Scientist: The target is the cell division protein ZapA from Synergistales: MASLREVSVKIGKHTYYLRTSLDDESLQSITGLTSEIAGGIKNADQENVLLLSCLQLAWLVQKLGRALEQMLDDISDKEEQ

The starting design is an 86-residue minibinder: MSVAELLAAIIRKIEKKLGNPGPLTQVIITIVAIEIAAEIIRENGGPNISDEELDRIVESAPGEVEEKYEEYRRETYDGVLDSLNQ

A model of the two together, with the target as the first chain:
């Protein structure tokens, strides 16, 4: 089913070559997001592009997690009546 | 209607109002949609809501998405980049 293949991912100014078993849809979603985040970082060297991209992804994960926790809490609080 | 169905409906309505959002905006839409769903559940005691009331609630969602995007920029890009420069 899943097999390894070589793909390219551009982050900032550098193109990286990876081997992956991700399907095409997952790969497109992941690389699309990382390309957009890194592409919005201007006037930074490659190391800082990677650092800022990592922190921006972490921000998104943290906000998603917080929102989900609030929704789950609200479901629990409303199970009366 | 399930919580999952409520969330999917909110996301689709916001996406329609914003056109064809890019991948970053899609993540921010998801965050805003979860927040809206949580408020509906809190106020209504569950995920059941009429389509007309949902349309009314999501009318402000494009503004909320824009505000969340500006928060993302301030907290991650602008502030951190300044710190790394000195």

How does it sit?

Colleague: Mainly on its second and third helices. Helix 2 runs from target L33 and E36, past L60 and L64, to M71 and D74. Helix 3 covers target L52, Q56 and W59. None of these binders has been made or tested, so all structures and binding effects are predictions.

Scientist: What does the first trial, K to L at position 68, do?

Colleague: It is predicted to improve binding. Binder K68, in helix 3, lies against target W59, and leucine keeps that contact while adding target K63. A nonpolar side chain probably suits the tryptophan ring, and it removes a positive charge near the target lysine. This becomes the current lead.

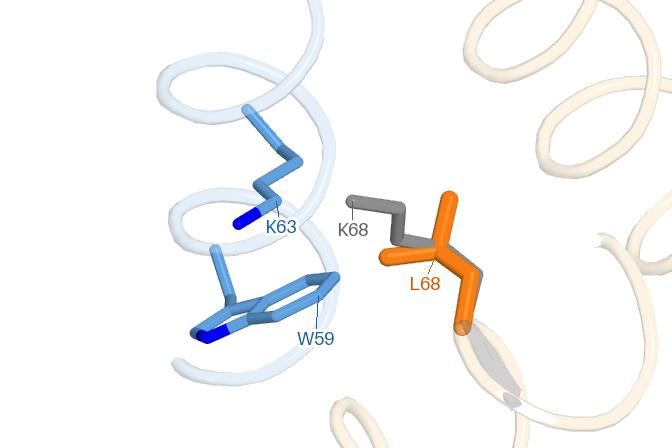
K to L at position 68, with the old side chain gray, the new one orange and target W59 and K63 blue. These views use one predicted model apiece and draw its polar contacts as dashes; a bond that most other predictions lack is treated as absent in the text.

Scientist: What about I to E at position 28 with L to F at position 84?

Colleague: That is a large predicted loss, so neither is kept. Binder I28 grazes target L60, whereas glutamate has no stable contact. Position 84 trades target N48 and L51 for L52. A charge near a nonpolar surface may be costly, or the ring may fit poorly, but the effects can't be separated.

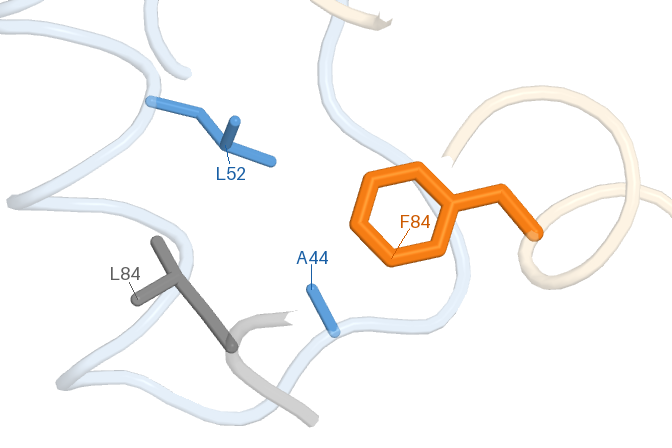
L to F at position 84 near target A44 and L52, with the old binder overlaid on the new pose.

Scientist: And L to V at position 81?

Colleague: Predicted binding is about the same, and the current lead stays. This helix 3 leucine only brushes target L52, so there is probably little to lose when the shorter valine falls out of contact.

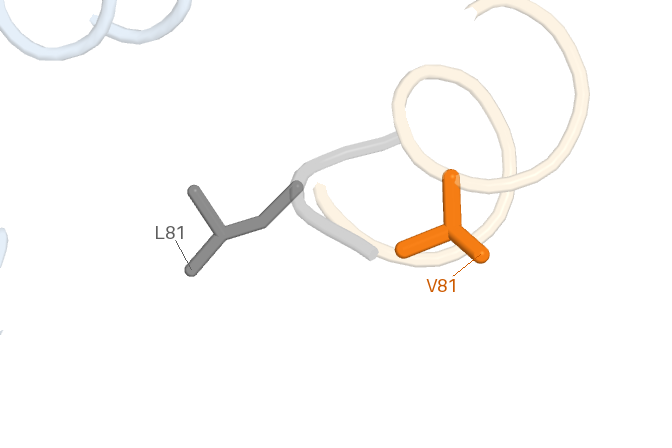
L to V at position 81, with the old binder overlaid on the new pose.

Scientist: How does A to S at position 38 fare?

Colleague: It is computed to be favorable and is carried forward. Binder A38, in helix 2, rests on target M71. Serine preserves that contact and adds a hydrogen bond to target D74. Its small hydroxyl seems well suited to a spot where nonpolar surface meets an acidic side chain.

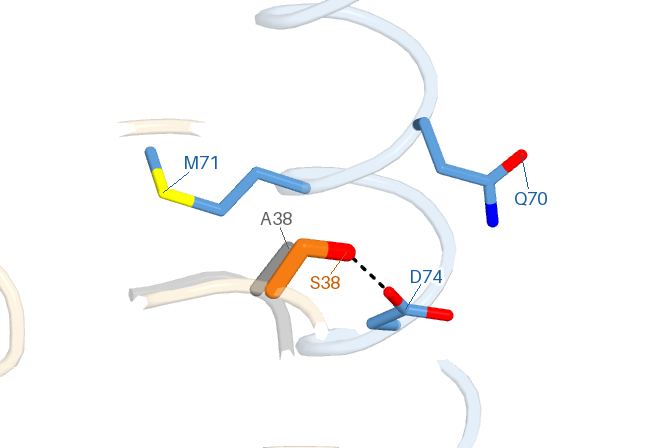
A to S at position 38, with target Q70, M71 and D74.

Scientist: One turn along, what about R to Q at position 42?

Colleague: That change is predicted to impair binding. Binder R42 lies against target D74 and forms a salt bridge with it, while neutral glutamine only skims target D74 and K78. Losing the charge pair is the likely cost, and arginine stays.

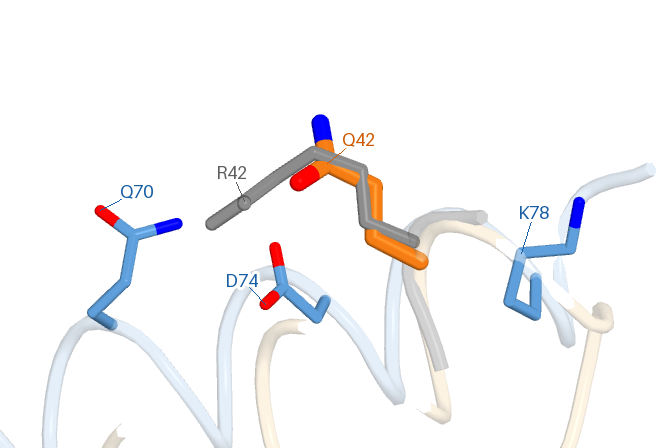
R to Q at position 42, with target Q70, D74 and K78.

Scientist: What happens with I to Y at position 31 and Y to V at position 72?

Colleague: The pair is computed to be strongly unfavorable and is dropped. Binder Y31 keeps target K63 and L64 and adds A67. V72 still touches target Q56, W59 and L60 but cannot hydrogen bond to Q56. Binder V27 also loses target L60, and binder L68 and E71 lose W59, despite a new bond from binder Y69 to target E36. The central packing appears disturbed, and either change could be responsible.

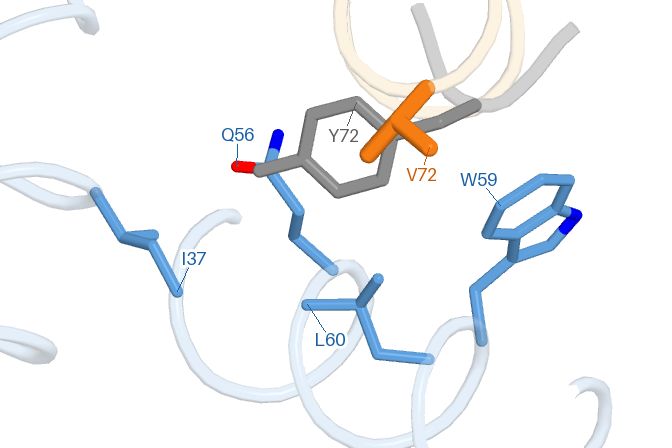
Y to V at position 72, with target I37, Q56, W59 and L60.

Scientist: And L to Y at position 68 together with Y to F at position 77?

Colleague: A predicted loss, so the current lead stands. Binder Y68 touches target K63 as well as W59. F77 keeps target I41 and gains L52, but lacks the hydroxyl that bonds to the backbone of target K42. Binder L84 also loses L52. The missing bond or the extra bulk at 68 might matter, though this trial isolates neither.

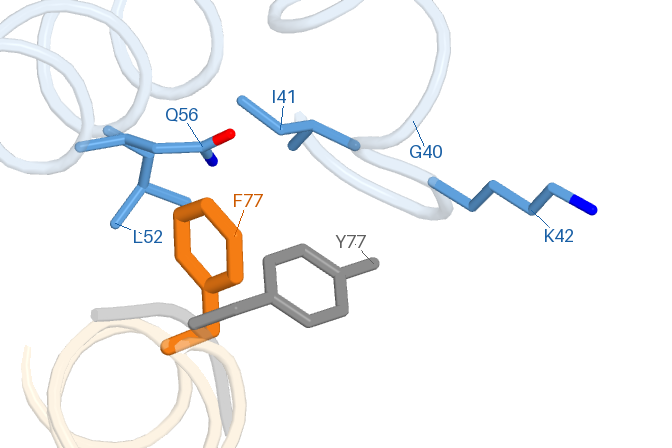
Y to F at position 77, with target I41, K42 and L52 among its neighbors.

Scientist: What does L to N at position 24 do?

Colleague: It is predicted to impair binding and is set aside. Binder L24, early in helix 2, touches target L33, E36 and L60. Asparagine keeps E36, including the backbone hydrogen bond, but loses both leucines. A polar amide is probably a poor cover for that nonpolar patch.

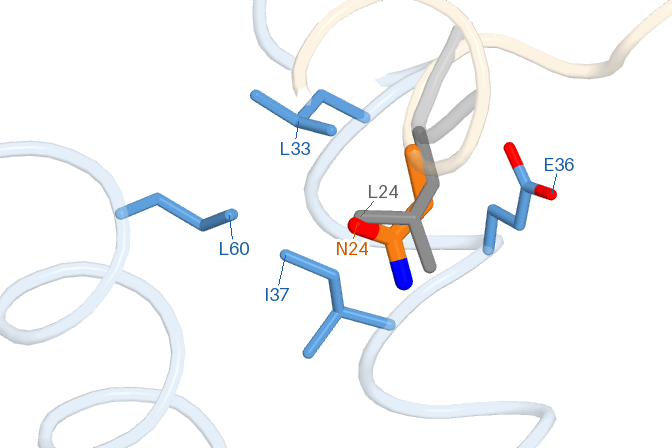
L to N at position 24, with target L33, E36, I37 and L60.

Scientist: How about I to F at position 41?

Colleague: The prediction is essentially unchanged, so isoleucine stays. Binder I41, in helix 2, meets target D74 and I75, while phenylalanine meets only I75. Elsewhere, binder L68 picks up target K63. The site seems to accept a larger nonpolar group without rewarding it.

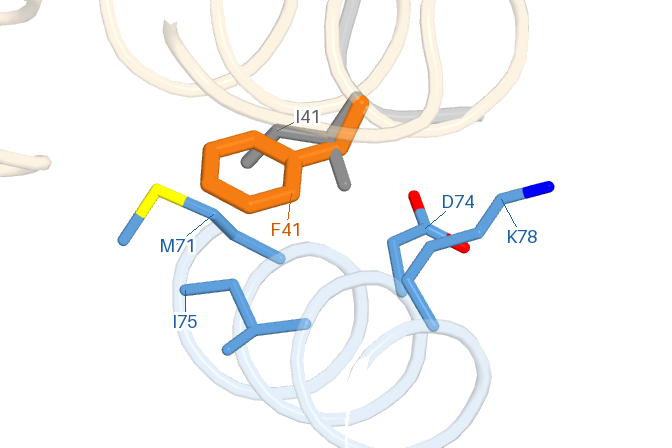
I to F at position 41, with target M71, D74, I75 and K78.

Scientist: And Y to H at position 77?

Colleague: It is computed to be neutral and isn't kept. Histidine holds on to target I41 but loses the bond to the K42 backbone, while binder R73 gains one to the backbone of target G40. Either the new bond compensates or the original contributes little.

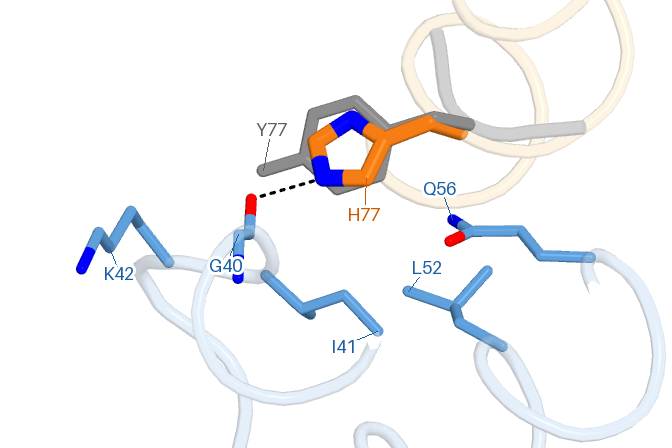
Y to H at position 77, with target G40, I41 and K42 among its neighbors.

Scientist: What comes of Y to L at position 72?

Colleague: Little changes in predicted binding, and tyrosine stays. Leucine still lies against target Q56 and W59, but gives up the Q56 hydrogen bond and the L60 contact. Binder L24 gains target I37. This suggests that neither the ring nor its hydroxyl is essential here.

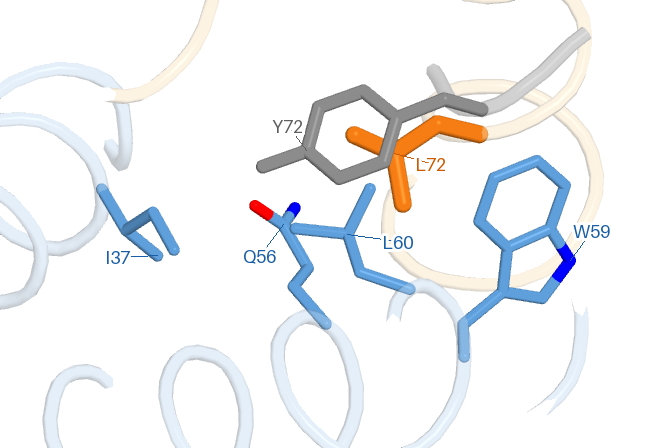
Y to L at position 72, with target I37, Q56, W59 and L60.

Scientist: Next door, what about R to H at position 73?

Colleague: There is no clear predicted gain or loss. Binder R73 only grazes target G40, and histidine makes no lasting contact, as might be expected at the rim of an interface. The current lead is unchanged.

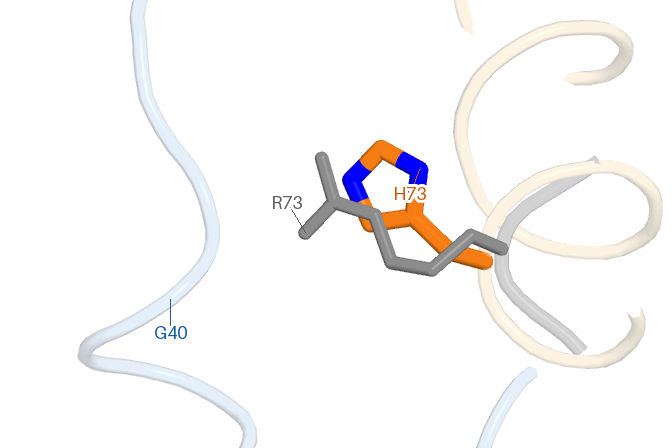
R to H at position 73, with target G40.

Scientist: And Y to I at position 72?

Colleague: That is computed to be unfavorable and is dropped. Isoleucine touches target Q56, W59 and L60 without the Q56 hydrogen bond, but leucine lacks that bond too, so shape is the likelier cause. Isoleucine branches next to the backbone, which may suit this helix less well. Neighboring contacts shift too: binder L24 and T76 gain some, but V27 loses target L60, L84 loses target L52, and E75 loses its bond to target W59.

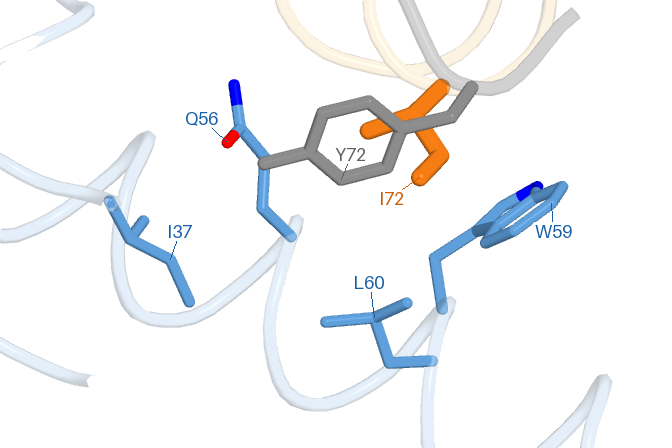
Y to I at position 72, with target I37, Q56, W59 and L60.

Scientist: What about G to Y at position 22 with S to I at position 38?

Colleague: Together they give a large predicted loss, and neither is kept. In the binder's loop, Y22 brushes target E36 much as glycine does. I38 touches target Q70 and M71 but loses the hydrogen bond to D74, and binder I41 comes away from target D74 and I75. Bulk at 38 may wedge the helices apart, though a cost from the loop tyrosine can't be excluded.

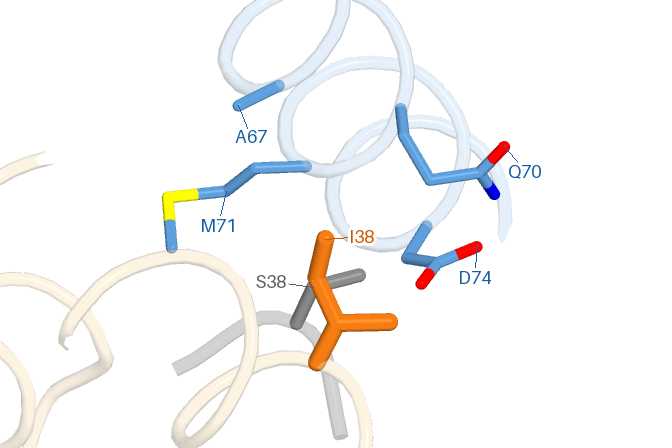
S to I at position 38, with target A67, Q70, M71 and D74.

Scientist: And G to S at position 22 with I to L at position 28?

Colleague: This pair is predicted to improve binding, and both enter the current lead. Binder S22 turns a glancing contact with target E36 into a hydrogen bond. L28, like isoleucine, only skims target L60, and binder L68 regains target K63. The new bond is a plausible reason, but leucine also favors helices, so neither change gets sole credit.

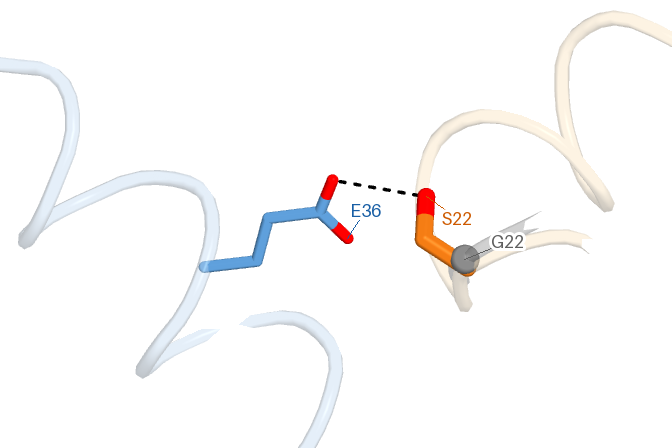
G to S at position 22, with target E36.

Scientist: What does going back, S to A at position 38, do?

Colleague: It brings a predicted loss, so serine stays. Alanine keeps target M71 but has no hydroxyl for D74. This mirrors the earlier trial in a new background and supports the inference that the hydrogen bond is useful.

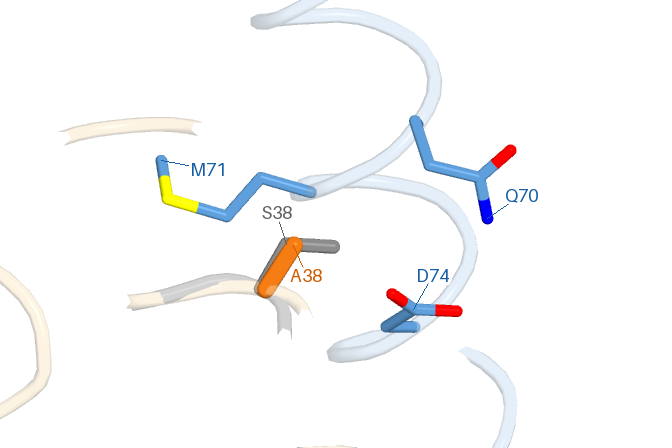
S to A at position 38, with target Q70, M71 and D74.

Scientist: How does E to D at position 75 fare?

Colleague: Predicted binding holds level, and glutamate remains. Both acids accept a hydrogen bond from target W59, and aspartate also rests against it. Either length appears able to reach the ring from helix 3.

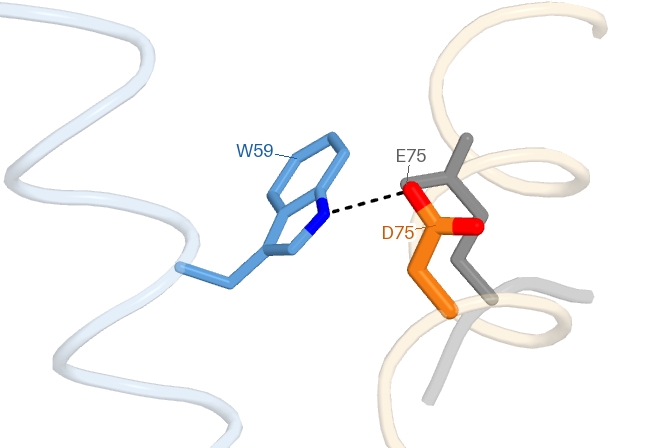
E to D at position 75, with target W59.

Scientist: And R to V at position 73?

Colleague: It is computed to make no real difference and isn't adopted. Valine loses the faint contact with target G40, while binder T76 gains a hydrogen bond to target Q56. As with histidine, the result suggests that position 73 contributes little directly.

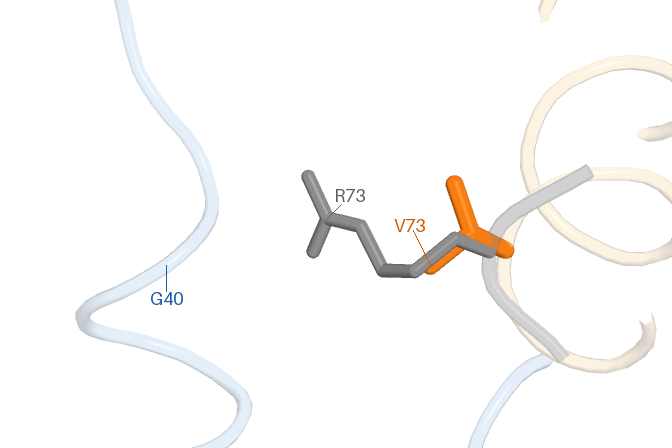
R to V at position 73, with target G40.

Scientist: Which design comes out best overall?

Colleague: The one with G to S at position 22, I to L at position 28, A to S at position 38 and K to L at position 68. It shows a large predicted gain over the start, and its interface is modelled with confidence.

Its sequence is: MSVAELLAAIIRKIEKKLGNPSPLTQVLITIVAIEIASEIIRENGGPNISDEELDRIVESAPGEVEELYEEYRRETYDGVLDSLNQ

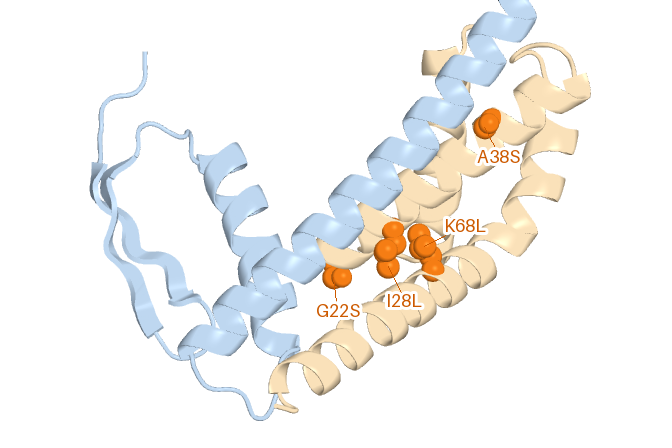
The final complex, with the target pale blue, the binder pale orange and the side chains that differ from the start as orange spheres.

Scientist: So what does this target want from a binder?

Colleague: The predictions favor a nonpolar strip with polar anchors at its ends. Along helix 2, binder L24, V27, I31 and I34 cover the target from L33 and L60 to M71. At one end, binder S22 bonds to target E36, although its benefit is seen only alongside L28. At the other, target D74 is best served by a small hydroxyl at binder 38 and a positive charge at 42.

On helix 3, the predictions favor leucine over lysine at 68 and tyrosine or leucine at 72, both against target W59, with either acid at 75. Binder positions 41, 73, 77 and 81 tolerate the single changes tried.

They argue against a small polar residue at 24, removing the charge at 42, and branching next to the backbone at 72. Bulk at 31 or 38 and a charge at 28 also call for caution, though that evidence comes only from paired changes.